Designing a nanobody against a bacterial nucleotidyltransferase domain protein

Our target is a bacterial protein containing a polymerase beta nucleotidyltransferase domain. The site we consider spans helices, strands and loops.

Target sequence: MRYGLPESTVQQICTVLRRYAQVERAILYGSRATGNAKHGSDIDLTLCGGADLSLNVLYKILDDLDELLLPYTIDLSIFNAINDPDLSAQIQRVGVLFYQRAAQPIQGKS

Starting nanobody: EVQLVESGGGLVQPGGSLRLSCAASGFTFSDYSMSWVRQAPGKGLEWIGRISKFGITLYNPSLKSLVTISRDNSKNTLYLQMNSLRAEDTATYYCARNVGFPGRNLTPEAIWGQGTTVTVSS

Folding the sequences together gives this model.
Amino acid sequence: MRYGLPESTVQQICTVLRRYAQVERAILYGSRATGNAKHGSDIDLTLCGGADLSLNVLYKILDDLDELLLPYTIDLSIFNAINDPDLSAQIQRVGVLFYQRAAQPIQGKS
Amino acid sequence: EVQLVESGGGLVQPGGSLRLSCAASGFTFSDYSMSWVRQAPGKGLEWIGRISKFGITLYNPSLKSLVTISRDNSKNTLYLQMNSLRAEDTATYYCARNVGFPGRNLTPEAIWGQGTTVTVSS
């Protein structure tokens, strides 16, 4: 169990996110990040990336996540599109790294 | 007993506006994301949008210019503002907890209201 979720669930979500090069990181926040999750708690995720991480990409990711048929509600957003500065600051302080795109295998060193 | 009760439906003329309400009880409303879903006569469910417990909204792209979702956690109430209504917006409108995009998340804690009917006469 991670974040009150089965490990298989975490890996399924990460596998979907990995398909999208636009996603550099995903930050978990809310009750699952603070350890206060209940059985039916949402999965609160915000995605970090550059300008190519658009709403259209977000919708494609949501379609893929829906196809997993998980028994969880996933609240997905784009971090840079959040316009509530208190929420943004909260995520920066208490958010937990859920997914990070792996660095490319060594191309620039040695 | 967890309950969601929609209200505010009725007959409205094309081009009109309507605000639907959803009163929540039996759970800590502020802890949950909430969704609006509709079903036109003879059609399947259509996801309208959601609002997170933190106020972040996401809308069905085909409807986003027509709808606004808001919530008032102090009143345990979810709202759907609809503008520029058309005959094709005639449907039963449901609020829901633990129902995600596009309305196929099968959480055992999903809760649906009974619905409120909106009729747009043309």
């Amino acid at each position: 169990m991670r974040y009150g979720l089965p490990e298989s669930t975490v890996q399924q979500i990460c596998t979907v996110l990995r398909r999208y090069a636009q996603v550099e990181r995903a930050i978990l926040y809310g009750s699952r990040a603070t350890g206060n999750a209940k059985h039916g708690s949402d999965i609160d995720l915000t995605l970090c990336g550059g300008a190519d991480l658009s709403l259209n990409v977000l919708y494609k990711i949501l379609d893929d996540l829906d196809e997993l048929l998980l028994p969880y509600t996933i609240d997905l957003s784009i971090f840079n599109a959040i316009n509530d500065p208190d929420l943004s600051a909260q995520i920066q302080r208490v958010g937990v790294l859920f997914y990070q795109r792996a660095a490319q295998p060594i191309q620039g060193k040695s | 007993e967890v309950q969601l009760v929609e209200s505010g439906g009725g007959l409205v003329q094309p081009g009109g506006s309507l605000r639907l309400s959803c009163a929540a009880s039996g759970f800590t409303f502020s802890d949950y994301s909430m969704s609006w879903v509709r079903q036109a006569p003879g059609k399947g469910l259509e996801w309208i949008g959601r609002i997170s417990k933190f106020g972040i909204t996401l809308y069905n792209p085909s409807l986003k210019s027509l709808v606004t979702i808001s919530r008032d956690n102090s009143k345990n109430t979810l709202y759907l503002q609809m503008n520029s209504l058309r005959a094709e917006d005639t449907a039963t409108y449901y609020c829901a907890r633990n129902v995600g995009f596009p309305g196929r998340n099968l959480t055992p804690e999903a809760i649906w209201g009974q619905g409120t009917t909106v009729t747009v006469s043309s």

Every structure and binding effect here is a computed estimate that only experiment could confirm. Numbering is sequential along each chain, not by an antibody scheme. Residues belong to the nanobody unless assigned to the target, and its binding loops are CDR1, CDR2 and CDR3. Each variant is made from and compared with the template, the best design so far.

Problem. The starting nanobody has no reliably modelled pose, so its contacts are unknown. Are valine in place of Ser33 (CDR1) and lysines in place of Phe101 and Pro102 (CDR3) tolerated without loss of affinity?

Solution. No, predicted affinity is lost. The pose remains uncertain, so no contact explains why.

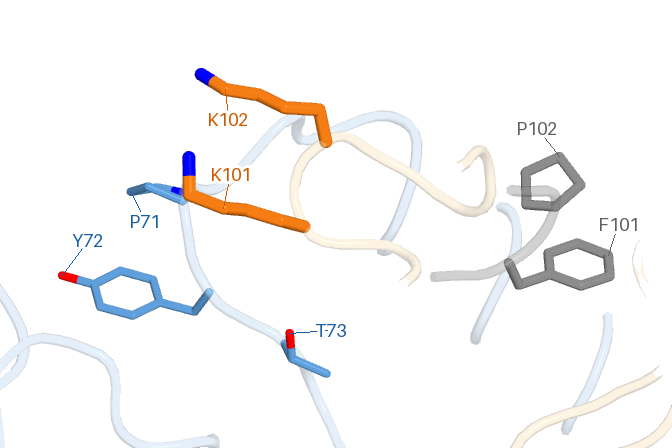
Lysines in place of Phe101 and Pro102 near target Pro71, Tyr72 and Thr73, with the old binder overlaid on the new pose (old side chains gray, new orange, target blue). Each close-up shows one of several predicted models, with close polar atoms joined by dashes; the description keeps to bonds found in a majority of the models.

Problem. Would a variant with tyrosines in place of Phe54 (CDR2) and Phe101, and glycine in place of Pro102, outcompete the template?

Solution. Yes, it is predicted to, and it becomes the template. A pose emerges: Tyr54 rests against target Tyr29 and Leu87, while Tyr101 lies against target Asp63 and hydrogen-bonds through its backbone to target Asp66. Gly102 makes no lasting contact. The hydroxyls may suit polar surroundings, and glycine may free the loop, but we cannot separate these effects.

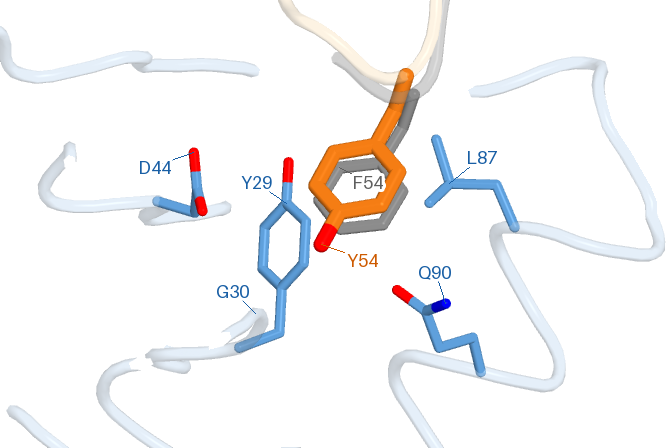
Tyrosine in place of Phe54, near target Tyr29 and Leu87.

Problem. In CDR2, Ile56 touches target Ser77, Ile82 and Leu87, and Leu58 touches the target's own Leu58, Tyr59 and Leu62. In CDR3, Thr107 meets target Pro71. Gain, loss or no change from proline in place of Ile56, threonine in place of Leu58 and isoleucine in place of Thr107?

Solution. A large predicted loss, with no dependable pose. Reduced hydrophobic packing by CDR2 may contribute.

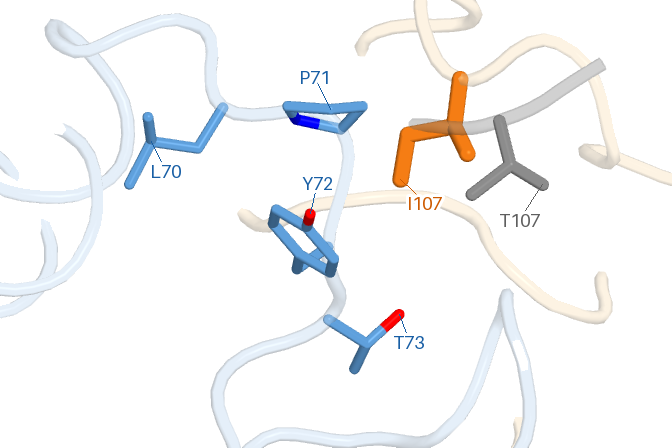
Isoleucine in place of Thr107, overlaid on the earlier pose near target Pro71 and Tyr72.

Problem. The backbone of nanobody Tyr59 (CDR2) hydrogen-bonds to target Tyr59. In which direction do tryptophan in its place, aspartate in place of Leu58 and arginine in place of Tyr101 push binding?

Solution. Sharply downward, by prediction, and the pose becomes uncertain. Burying aspartate's charge among the target's leucines is probably costly.

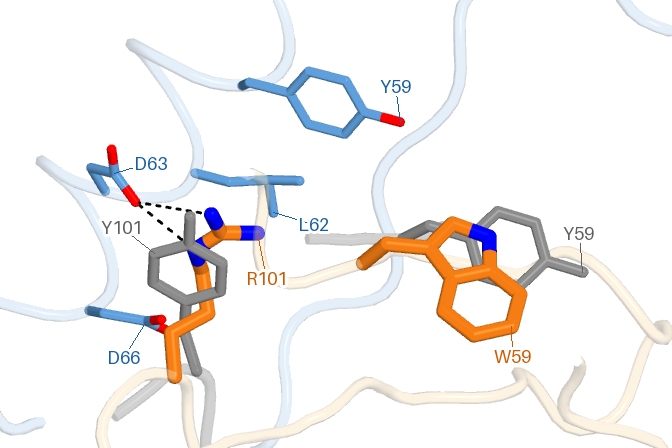
Arginine in place of Tyr101 and tryptophan in place of Tyr59, with target Tyr59, Asp63 and Asp66.

Problem. Arg104 in CDR3 forms a salt bridge with target Asp66. Are glutamate in its place, tryptophan in place of Tyr54 and valine in place of Tyr59 tolerated?

Solution. No, predicted affinity falls steeply, and no clear pose remains. Glutamate would likely repel the aspartate that arginine attracts.

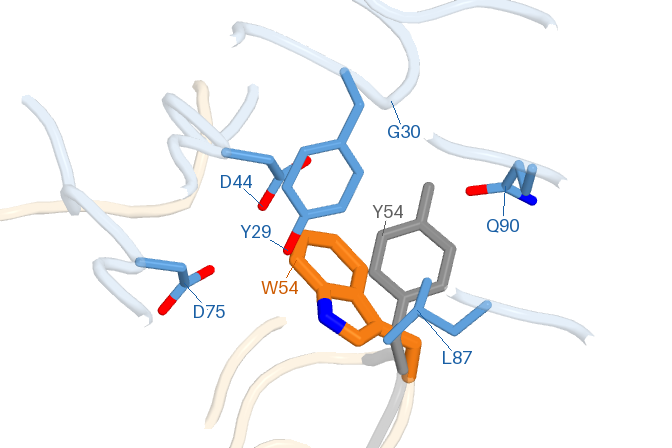
Tryptophan in place of Tyr54, overlaid on the earlier pose near target Tyr29 and Leu87.

Problem. Recall the three contacting tyrosines. Would leucine in place of Tyr54, tryptophan in place of Tyr59 and arginine in place of Tyr101 let a variant outcompete the template?

Solution. No, it is expected to lose badly. Without a trustworthy pose, we cannot say which mutation matters most.

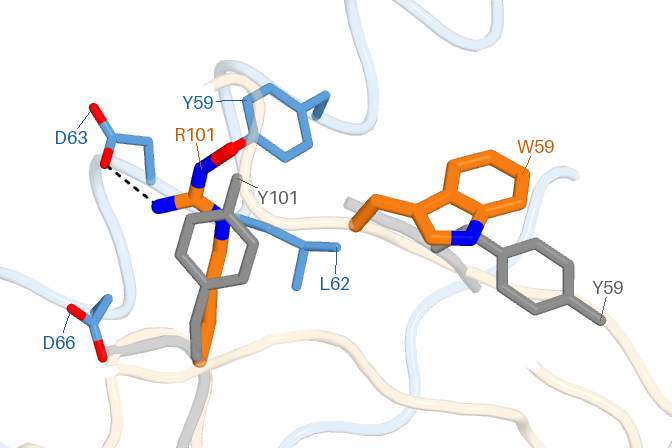
Arginine in place of Tyr101 and tryptophan in place of Tyr59, with target Tyr59, Leu62 and Asp63.

Problem. Ser52 (CDR2) sits against target Asp75, Leu106 (CDR3) against target Thr73, and Thr107 against target Pro71. Gain, loss or no change from arginine in place of Ser52, glycine in place of Leu106 and isoleucine in place of Thr107?

Solution. A large computed loss, with the pose unresolved. Arginine complements aspartate in charge but may be too bulky for serine's space.

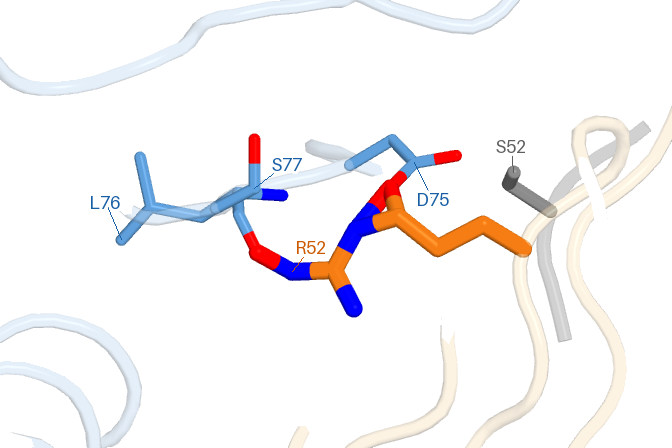
Arginine in place of Ser52, near target Asp75, Leu76 and Ser77.

Problem. Asn98 in CDR3 only grazes target Thr73. In which direction do alanine in its place, tryptophan in place of Tyr54 and methionine in place of the salt-bridging Arg104 push binding?

Solution. Downward, in the prediction, leaving no settled pose. Methionine keeps much of arginine's length without its charge, so losing the bridge may contribute.

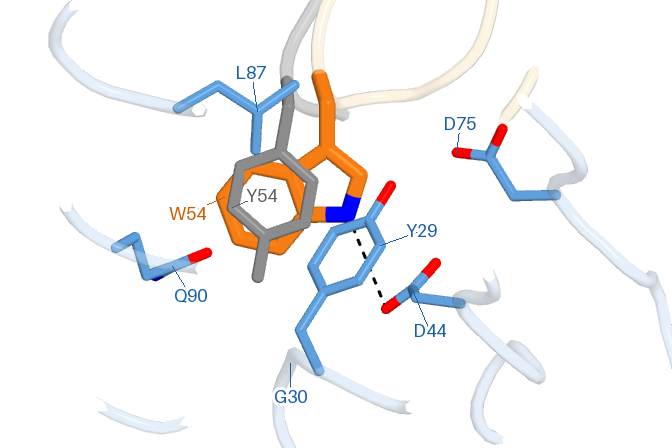
Tryptophan in place of Tyr54, near target Tyr29, Leu87 and Gln90.

Problem. Lys53 in CDR2 forms a salt bridge with target Asp44. Are tyrosine in its place, serine in place of Asn98 and histidine in place of Arg104 tolerated?

Solution. No, predicted affinity drops greatly, and the pose is doubtful. Giving up two positive charges that pair with target aspartates is a likely cause.

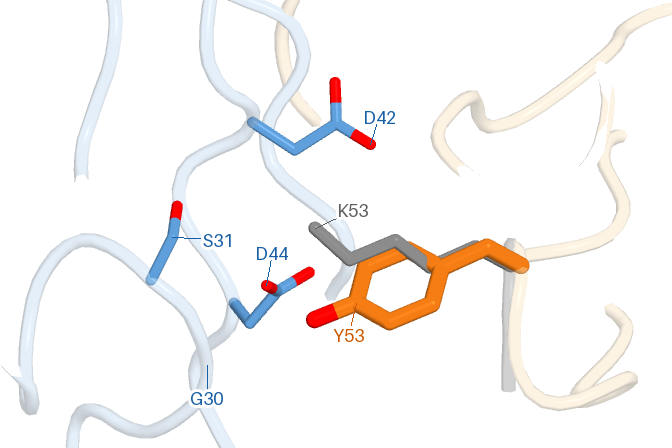
Tyrosine in place of Lys53, overlaid on the earlier pose near target Asp42 and Asp44.

Problem. Gly102 has no steady partner, whereas Tyr54 meets target Tyr29 and Leu87. Would a variant with valine in place of Tyr54, phenylalanine in place of Tyr59 and tyrosine in place of Gly102 outcompete the template?

Solution. No, it is predicted to lose, and it cannot be placed reliably. Valine may lack the ring's reach, or CDR3 may need glycine's flexibility.

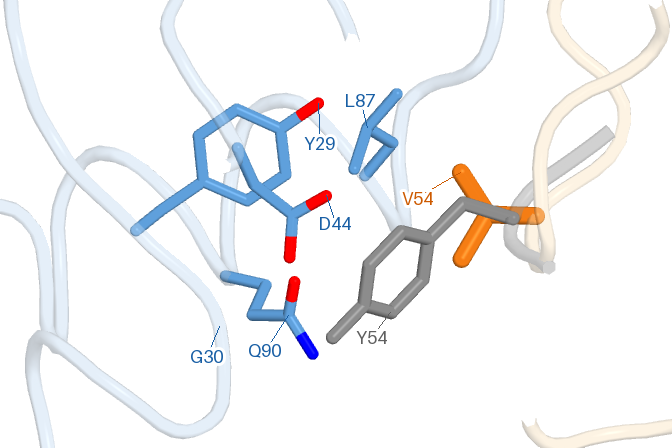
Valine in place of Tyr54, near target Tyr29 and Leu87.

Problem. Leu58 and Tyr101 both lean on the target's helical stretch around Leu62 and Asp63. Gain, loss or no change from tyrosine in place of Leu58 and glycine in place of Tyr101?

Solution. A predicted loss, without a firm pose. One mutation may crowd that surface while the other strips packing from it.

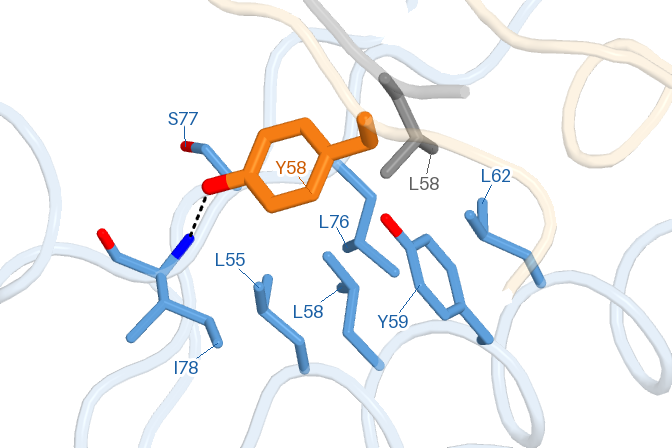
Tyrosine in place of nanobody Leu58, near target Leu58, Tyr59 and Leu62.

Problem. Neither Val99 nor Gly102 in CDR3 touches the target consistently. In which direction do threonine in place of Val99 and aspartate in place of Gly102 push binding?

Solution. Far downward, as modelled, and the pose is unclear. Direct contacts do not explain this, though altered loop shape or repulsion from target Asp66 might.

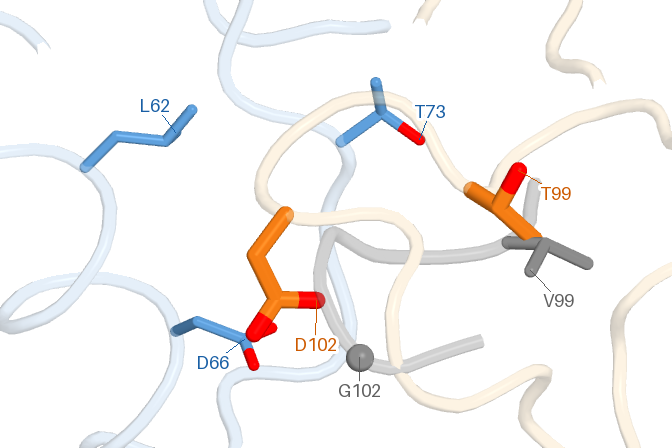
Aspartate in place of Gly102 and threonine in place of Val99, overlaid on the earlier pose with target Leu62, Asp66 and Thr73.

Problem. Asn98 brushes target Thr73, and Gly103, also in CDR3, has no regular partner. Are glycine in place of Asn98 and leucine in place of Gly103 tolerated?

Solution. Yes, and predicted affinity even improves greatly, making this the template. Gly98 and Leu103 merely graze target Thr73 and Asp66, respectively. Elsewhere, Arg50 (CDR2) gains a hydrogen bond to the backbone of target Leu76, and Arg104 adds packing and a backbone hydrogen bond to target Asp66. Tyr101 loses its bond to that aspartate, and Ser52 and Leu106 lose packing. The benefit seems indirect, perhaps because the pair reshapes CDR3.

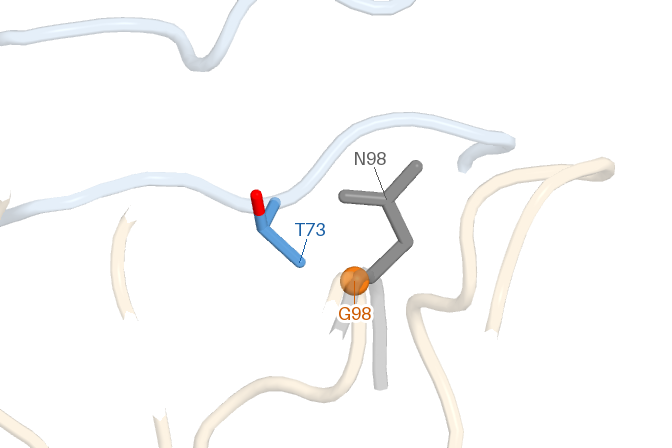
Glycine in place of Asn98, near target Thr73.

Problem. Ser33 hydrogen-bonds to target Asp42 and Asp75. Tyr101 now rests on target Tyr59, Leu62 and Asp63, hydrogen-bonding to the last, and Gly102 skims target Asp66. Would a variant with asparagines in place of Ser33 and Gly102, and arginine in place of Tyr101, outcompete the template?

Solution. No, it is predicted to lose heavily. Asn33 keeps both bonds, Asn102 bonds to the backbone of target Asp66, and Arg101 forms salt bridges with target Asp63 and Asp66. However, Arg101 packs only against target Leu62, Arg104 loses its backbone bond, and Arg50 and Tyr54 lose some packing. New salt bridges apparently cannot repay these losses.

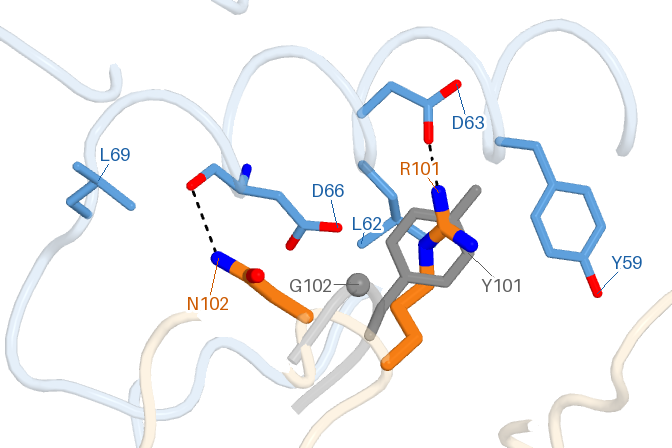
Arginine in place of Tyr101 and asparagine in place of Gly102, near target Leu62, Asp63 and Asp66.

Problem. Arg104 lies against target Leu69 while holding target Asp66. Gain, loss or no change from tyrosine in its place, proline in place of Tyr59 and arginine in place of Tyr101?

Solution. A large predicted loss. Pro59 keeps the backbone bond to target Tyr59, and Arg101 pairs with target Asp63, but Tyr104 only rests against target Asp66. Arg50 and Asn105 each lose a bond to the target's backbone. The missing salt bridge at 104 and reduced packing at 101 probably both contribute.

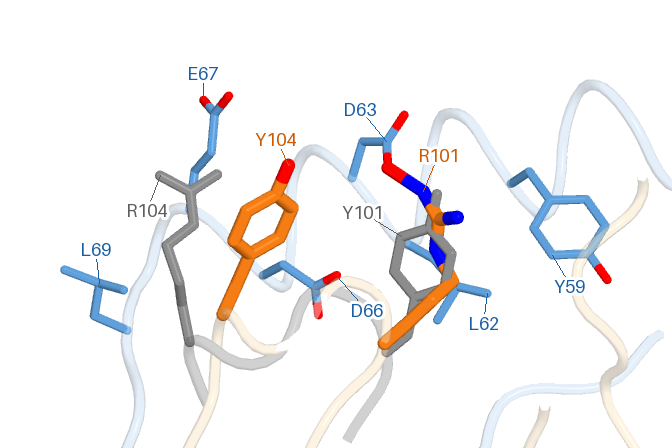
Arginine in place of Tyr101 and tyrosine in place of Arg104, near target Asp63, Asp66 and Leu69.

Problem. Asn105 in CDR3 hydrogen-bonds to the backbone of target Leu65, Leu69 and Leu70. Tyr54 touches target Tyr29, Gly30 and Leu87, and Leu58 touches target Tyr59 and Leu62. In which direction do valine in place of Tyr54, methionine in place of Leu58 and leucine in place of Asn105 push binding?

Solution. Steeply downward, by prediction, with no convincing pose. Leucine resembles asparagine in size, but its side chain cannot hydrogen-bond, which may explain part of the fall.

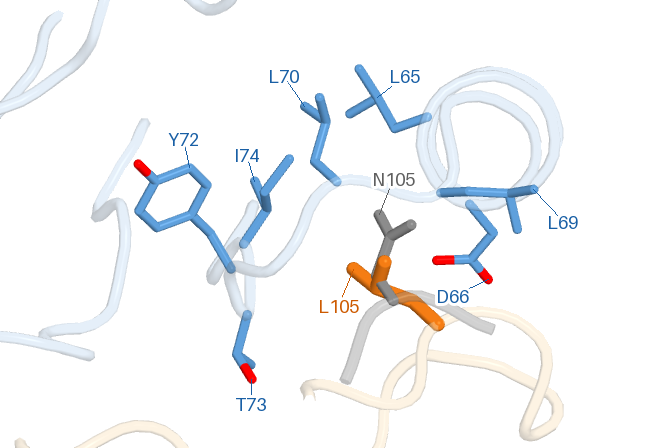
Leucine in place of Asn105, near target Leu65, Leu69 and Leu70.

Problem. Ser52 now scarcely reaches target Asp75, while Met34 (CDR1) and Gly55 (CDR2) lack steady contacts. Are isoleucine in place of Met34, threonine in place of Ser52 and serine in place of Gly55 tolerated?

Solution. Yes, and predicted affinity even improves, so all three enter the template. Thr52 packs against target Asp75, while Ile34 and Ser55 make no lasting contact. Arg50 gains a salt bridge with target Asp42 and a hydrogen bond to target Thr73, giving up packing on target Asp75 and its bond to target Leu76. Tyr54 leaves target Gly30. Threonine's extra methyl may improve the fit, though the other mutations could help by shaping the loops.

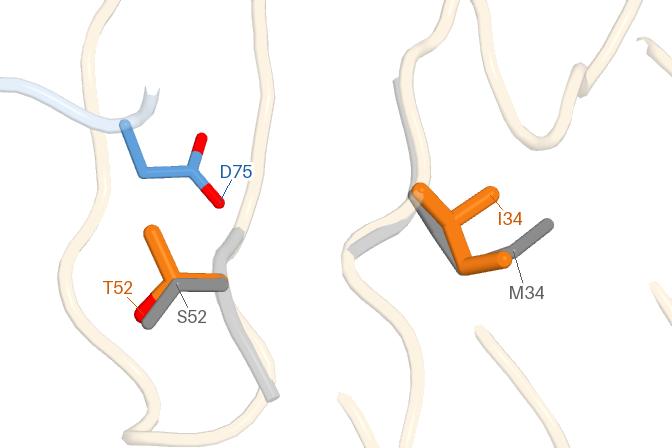
Threonine in place of Ser52 and isoleucine in place of Met34, with target Asp75.

Problem. Ser33 and Arg50 both engage target Asp42 and Asp75, and Asn105 retains its bonds to the target's backbone. Would a variant with asparagine in place of Ser33, glutamate in place of Arg50 and histidine in place of Asn105 outcompete the template?

Solution. No, it is expected to lose by a wide margin, and its pose is undetermined. Glutamate probably repels the aspartates, and histidine may not reproduce asparagine's bonding geometry.

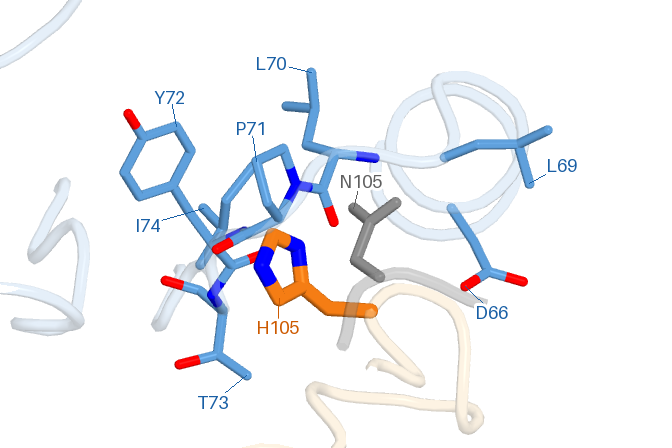
Histidine in place of Asn105, overlaid on the earlier pose near target Asp66, Leu69 and Leu70.

The best design overall carries Ile34, Thr52, Tyr54, Ser55, Gly98, Tyr101, Gly102 and Leu103. It is predicted to bind far better than the start, with a confidently modelled interface.

Final sequence: EVQLVESGGGLVQPGGSLRLSCAASGFTFSDYSISWVRQAPGKGLEWIGRITKYSITLYNPSLKSLVTISRDNSKNTLYLQMNSLRAEDTATYYCARGVGYGLRNLTPEAIWGQGTTVTVSS

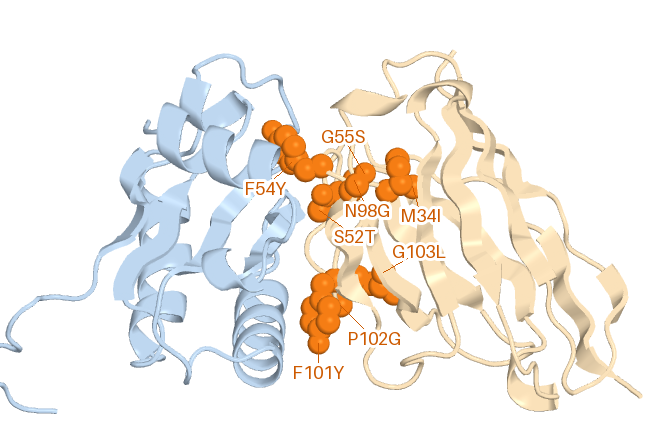
The final complex, with the target pale blue, the nanobody pale orange and side chains that differ from the start as orange spheres.

So what does this target want? Because the mutations come in groups, our preferences for single positions are inferences. The predictions favor positive side chains facing its acids: Arg50 at target Asp42 and Asp75, Lys53 at target Asp42 and Asp44, and Arg104 at target Asp66 and Glu67. Small polar Ser33 and Thr52 fit beside target Asp75, and the amide of Asn105 holds the target's backbone.

They also favor aromatic and aliphatic packing, with Tyr54 and Ile56 on target Leu87, Leu58 on target Tyr59, and Tyr101 across target Tyr59, Leu62 and Asp63. Glycines at 98 and 102 and leucine at 103 seem to help through loop shape.

The predictions argue against acidic residues at 50, 58, 102 or 104, against removing the salt-bridging charges or the amide at 105, and against adding positive charge indiscriminately. Every variant with arginine at 52 or 101 fares far worse, even where new salt bridges form.